The target is PcaC1, a carboxymuconolactone decarboxylase family protein from Methanobrevibacter.

Target sequence: MGEKVFYGKGIRRIKEEDPQLYDSIENLDKNIWNANSLDYRTQKLIAIAISATNPESSSFLKQLSKAKKELDISRDEVMDVLKVVLLTSGMMPFNKALEVVNKLYD

Starting nanobody, numbered sequentially along the chain: QVQLQESGGGSVQPGGSLTLSCAASGYIGPGYITGWFRQAPGKENEGVAAINYLGDHTTYADSVKGRFTISRDNAKDTVYLRMNSLKPEDTAIYYCASERIFAFDDLSETYWGQGTQVTVSS

Predicted structure:
């Protein structure tokens, strides 16, 4: 039996309040991950990189945790991604992301 | 909208085998992790095994490693749990669950089946 208590859950509330908008978001999500030119693993590494550039978000931890669980993304692969973040987005997002990597993979 | 239906539960003697099936209706694809949870009387839900959509990564609870195997057949939209060397401690209601992770990173949804009883007793 799933949890039925929903507090502050954005997309879940949209599903209840505006089913058409929810269906649009759902279809967008489905179509993005079914892309053909890049494989799914590559798309997830890109998503990890983008989330790592936002130091004020829990998004990086969630994206990384899910990718590790779903695809067994290694610490070394994540470090390769973070090196690009360092070069293109600076030391601050790199340092914050590294703290998350060390906690998740240690 | 995903609906999950478990089947294959029943009663067996210790050392026996069962295979559970979880048939999905609706969309399952990349970004979904599907697995099995179990709840014994008076205990909390315990994750048993999980498999990604591609089928190339699986996880198992320590208590079932080497005895249980999770697999999937995407042509049939079905995930299987083959349970060998069953013990009385495996007695529980087994639930299939599929977690969907949206691109909007603060959200996920979990779809649950209704459960199937597995009883291991002599």
């Amino acid at each position: 039996m799933g949890e039925k208590v929903f507090y502050g859950k954005g997309i879940r509330r949209i599903k209840e309040e505006d089913p058409q908008l929810y269906d649009s978001i759902e279809n967008l999500d489905k179509n993005i991950w079914n892309a053909n030119s890049l494989d799914y693993r590559t798309q997830k590494l890109i998503a990890i990189a983008i989330s790592a550039t936002n130091p004020e978000s829990s998004s990086f931890l969630k994206q990384l945790s899910k990718a590790k669980k779903e695809l067994d993304i290694s610490r070394d692969e994540v470090m390769d991604v973070l090196k690009v973040v360092l070069l293109t987005s600076g030391m601050m997002p790199f340092n914050k992301a590294l703290e998350v990597v060390n906690k998740l993979y240690d | 909208q995903v609906q999950l239906q478990e089947s294959g539960g029943g009663s067996v003697q210790p050392g026996g085998s069962l295979t559970l099936s979880c048939a999905a209706s609706g969309y399952i694809g990349p970004g979904y992790i599907t697995g099995w949870f179990r709840q014994a009387p008076g205990k909390e839900n315990e994750g048993v095994a999980a498999i990604n959509y591609l089928g190339d990564h699986t996880t198992y609870a320590d208590s079932v490693k080497g005895r249980f195997t999770i697999s999937r057949d995407n042509a049939k939209d079905t995930v299987y749990l083959r349970m060998n060397s069953l013990k009385p401690e495996d007695t529980a209601i087994y639930y299939c669950a599929s977690e969907r992770i949206f691109a909007f990173d603060d959200l996920s949804e979990t779809y649950w089946g209704q459960g199937t009883q597995v009883t291991v007793s002599s």

All structures and binding effects described here were computed, and none was measured.

## Step 1: I33A

Predicted binding after I33A, in the binder's CDR1, was weaker. The mutation trimmed a branched hydrophobic side chain to a methyl group. Neither version could be placed reliably on the target, so no contact explained the loss. The starting sequence remained the working design.

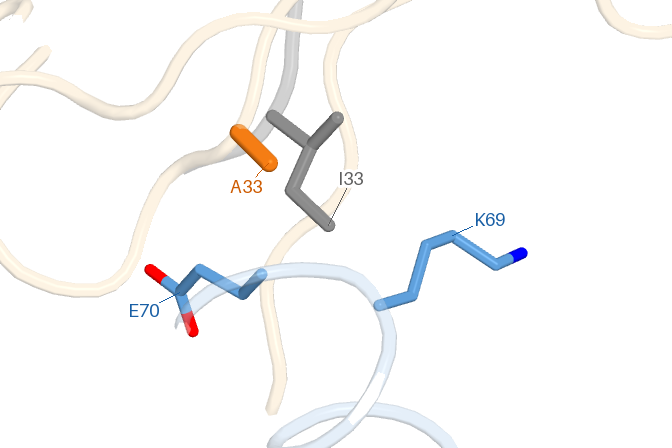
I33A near target K69 and E70, with the old side chain in gray, the new one in orange and target residues in blue. These views use one predicted model apiece and draw its polar contacts as dashes; a bond that most other predictions lack is treated as absent in the text.

## Step 2: I101K

Under I101K, in CDR3, predicted affinity went down. A positive charge replaced a hydrophobic group, but with both binding geometries uncertain, the cause could not be traced. The mutation was dropped.

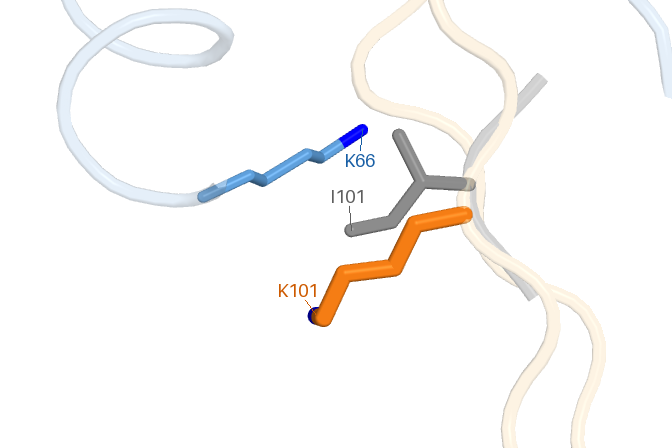
I101K with target K66.

## Step 3: S108K

When it came to S108K, also in CDR3, modelled binding stayed about where it was. The serine's surroundings were uncertain, while the new lysine lay near target K69. Such like charges usually repel, though no net cost showed here. Serine stayed.

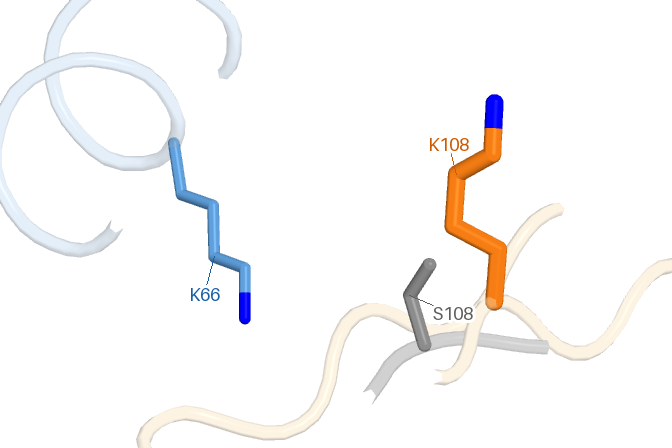
S108K with target K66.

## Step 4: F104L

For F104L, computed binding was lower. This CDR3 position stayed hydrophobic but lost its aromatic ring. Neither model settled on the target well enough to show why that mattered, and phenylalanine was retained.

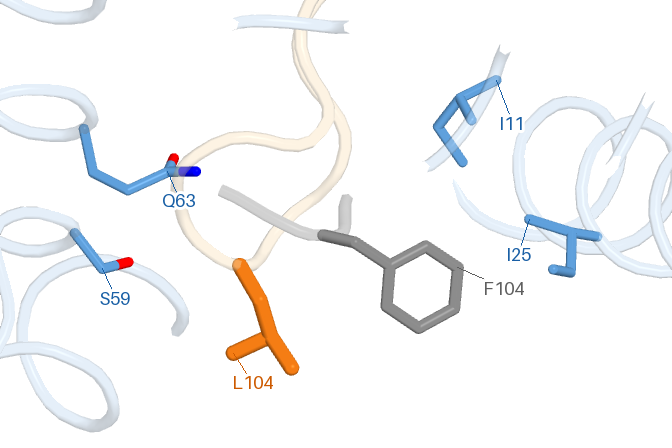
F104L with target I11, I25, S59 and Q63.

## Step 5: Y32F

The bottom line on Y32F was improved predicted binding. Removing the hydroxyl from this CDR1 ring gave a design that could be placed on the target with some confidence, unlike its parent. F32 itself only grazed target E70, so the benefit may have been indirect, perhaps through the loop's shape. This became the working design.

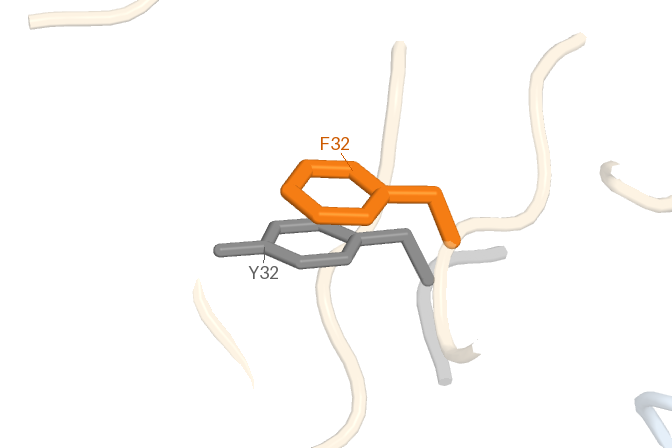
Y32F, with no target residue close enough to be drawn.

## Step 6: H57V

Put simply, H57V was predicted to leave the binder sticking about as tightly as before. Histidine and valine both rested against target L71 and D72, suggesting that this CDR2 contact did not require a ring. Elsewhere, binder P30 lost touch with target W33. The mutation was not kept.

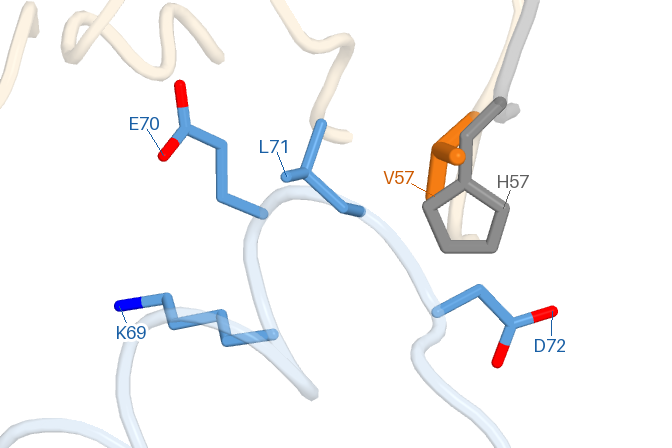
H57V with target K69, E70, L71 and D72.

## Step 7: L107I

Predicted binding after L107I was about the same. In CDR3, leucine had lain against target I11 and R12, whereas isoleucine only brushed I11. Binder F104 gained contact with I11, which may have compensated. Leucine stayed.

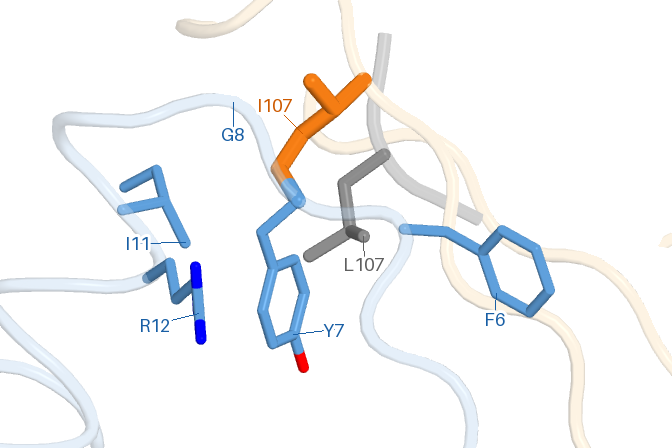
L107I with target F6, Y7, G8, I11 and R12.

## Step 8: D105L and D106I

Under D105L and D106I together, expected affinity went down. Binder D105 had touched target I11 and hydrogen-bonded to its backbone, while its own backbone bonded to target K66. Binder D106 had leaned on target K62. With both aspartates made hydrophobic, the model no longer placed the binder reliably. Acidic groups probably suited this lysine-rich surface better, although the two effects could not be separated. Both mutations were dropped.

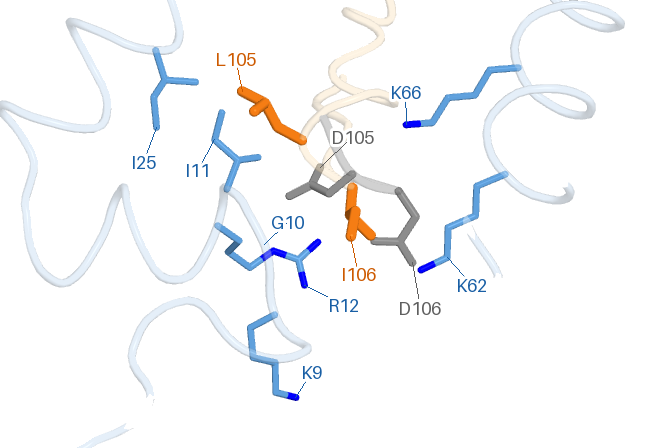
D105L and D106I laid onto the earlier design's pose, with target I11, R12, K62 and K66 among the residues drawn.

## Step 9: I101L

When it came to I101L, modelled binding got better. Both isomers sat against target K66, so the contacts alone did not explain the gain. Leucine branches farther from the backbone and may have fitted the lysine's hydrocarbon stem better. That neighbor also suggested why lysine had fared poorly at binder position 101: it would have brought two positive charges together. I101L joined Y32F in the working design.

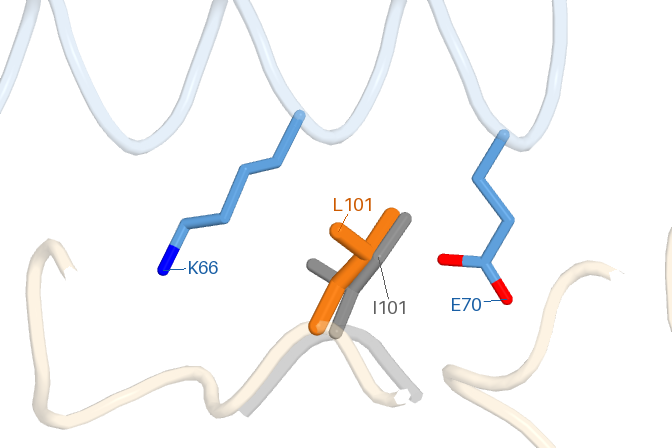
I101L with target K66 and E70.

## Step 10: E109Q

For E109Q, computed binding was lower. The CDR3 glutamate had pressed against target K15, formed a salt bridge with it and hydrogen-bonded to target Y22. Glutamine, similar in shape but neutral, kept only the Y22 bond, which pointed to the charge as the useful feature. Binder A103 also lost its backbone hydrogen bond to target D29. Glutamate stayed.

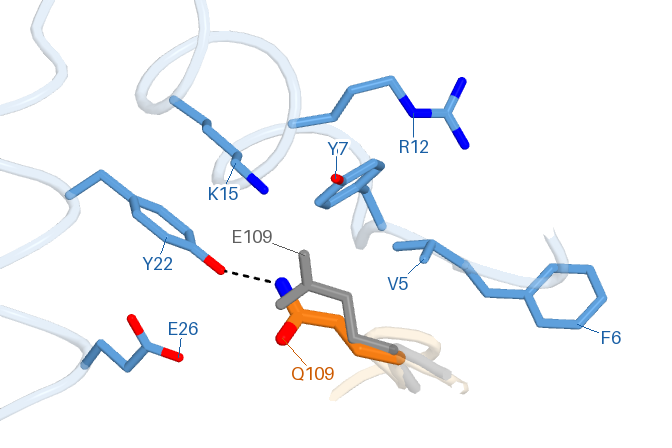
E109Q with target residues including R12, K15, Y22 and E26.

## Step 11: I33W and R100N

The bottom line on I33W with R100N was much poorer predicted binding. Binder I33 had nestled against target K69 and E70. In CDR3, R100 had formed salt bridges with target E26 and D29 and a hydrogen bond to the E26 backbone. The variant had no dependable placement. Asparagine lacks arginine's reach and charge, and tryptophan may have crowded the site, but either could have driven the loss. Neither was kept.

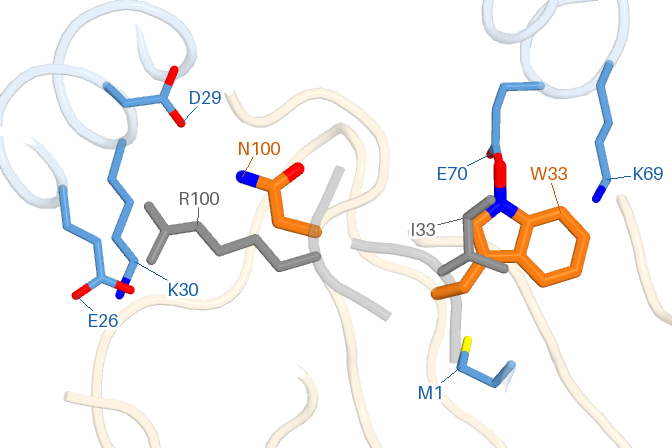
I33W and R100N with target residues including E26, D29, K69 and E70.

## Step 12: N52D and F102I

Put simply, N52D with F102I was predicted to make the binder stick far less tightly. N52, in CDR2, had touched target E70 and hydrogen-bonded to its backbone. F102, in CDR3, had spread across target I11, Y22, E26 and D29, with a backbone bond to K66. After the mutations, the binder's position became uncertain. Aspartate would put a negative charge beside E70, and isoleucine would cover less surface than the ring. Both were plausible causes, and the pair was discarded.

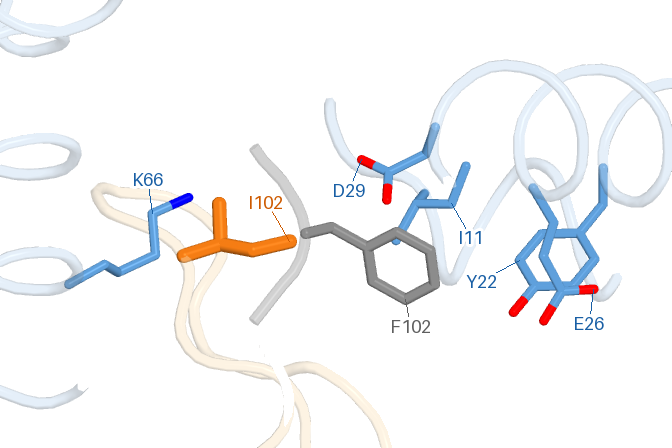
F102I laid onto the earlier design's pose, with target I11, Y22, E26, D29 and K66.

## Step 13: P30H and G31S

Predicted binding after P30H and G31S was much weaker. In CDR1, P30 had rested on target W33, N34 and Y40, while the G31 backbone hydrogen-bonded to target Y40 and E70. No reliable arrangement emerged for the variant. Proline restrains a backbone and glycine permits unusual bends, so replacing both may have reshaped the loop. The working design was unchanged.

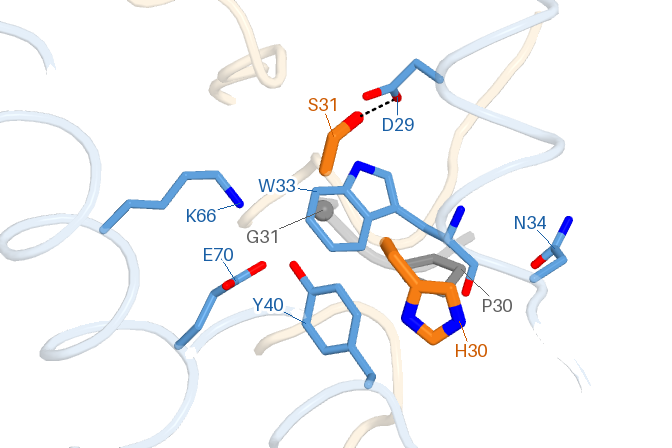
P30H and G31S with target residues including W33, N34, Y40 and E70.

## Step 14: D106A

Under D106A, expected affinity went down. The aspartate had lain against target K62 and formed a salt bridge with it, whereas alanine made only glancing contact with target K9. Binder D105 gained contact with K62 but lost its backbone bond to K66. Losing the charge pair was a likely cause, consistent with the earlier variant containing D106I. Aspartate was retained.

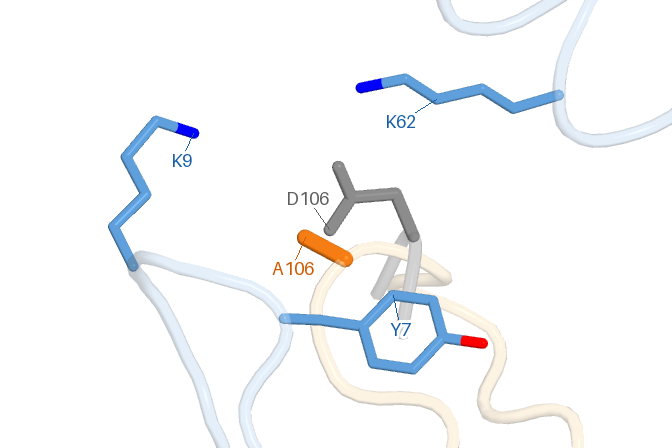
D106A with target Y7, K9 and K62.

## Step 15: A103G and S108T

When it came to A103G with S108T, modelled binding got much better. Glycine gave up alanine's contact with target W33 but kept the backbone hydrogen bonds to target D29 and Q63. The S108 backbone had bonded to target R12, while threonine had no consistent partner.

The new contacts appeared elsewhere in CDR3. Binder F104 gained a backbone bond to target K66 as binder D105 lost its own, and D105 now touched and hydrogen-bonded to target S59. The loop may have settled into a better fit, though neither mutation could be credited alone. Both entered the working design.

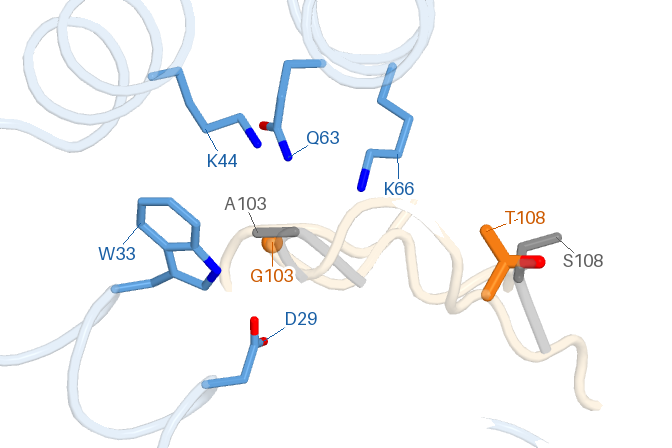
A103G and S108T with target D29, W33, K44, Q63 and K66.

## Step 16: G31W and H57D

For G31W with H57D, computed binding was far lower. The binder's G31 backbone had bonded to target Y40 and E70, and H57 had lain against target D72. The variant could not be positioned with confidence. Tryptophan may have overfilled the glycine's space, and aspartate may have been repelled by D72, unlike the neutral valine tolerated earlier. Their shares were unresolved, and both were dropped.

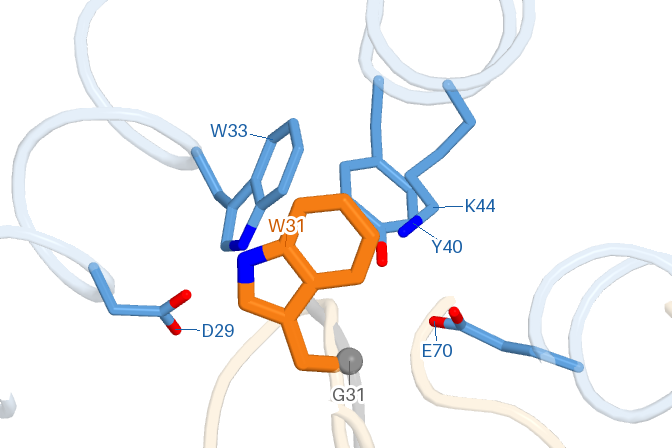
G31W laid onto the earlier design's pose, with target D29, W33, Y40, K44 and E70.

## The resulting design

The best design came from step 15 and carried Y32F, I101L, A103G and S108T. Its predicted binding was far better than that of the starting nanobody, with moderate confidence in the modelled interface.

Final sequence: QVQLQESGGGSVQPGGSLTLSCAASGYIGPGFITGWFRQAPGKENEGVAAINYLGDHTTYADSVKGRFTISRDNAKDTVYLRMNSLKPEDTAIYYCASERLFGFDDLTETYWGQGTQVTVSS

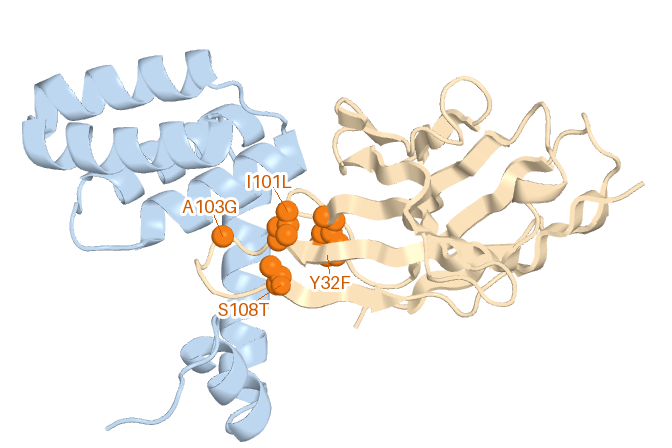
The final complex, with the target in pale blue, the binder in pale orange and side chains that differ from the start as orange spheres.

## What the target wants

The predictions favored an interface carried mainly by CDR3, with charges matched to the target. Binder R100 paired with target E26 and D29, while binder E99, D106 and E109 paired with target K69, K62 and K15, respectively. Single mutations supported the acids at 106 and 109. Binder D105 added hydrogen bonds to target S59 and Q63.

Among these polar contacts, the models favored leucine at binder 101 against target K66 and phenylalanine at 104 against target I25. Binder F102 covered target E26 and D29, and leucine or isoleucine served at 107 near target I11. G103 and T108 were favored as a pair.

Outside CDR3, the preferred binder had P30 and G31 beside target Y40, phenylalanine at 32, isoleucine at 33 against target K69 and E70, and N52 bonding to the E70 backbone. Position 57 accepted histidine or valine.

The predictions argued against neutralizing binder D106 or E109, placing lysine at 101, or shrinking I33 or F104. On evidence from paired mutations only, they also discouraged replacing P30, G31, R100, F102 or D105, enlarging I33, and adding acids at 52 or 57 beside the target's E70 and D72.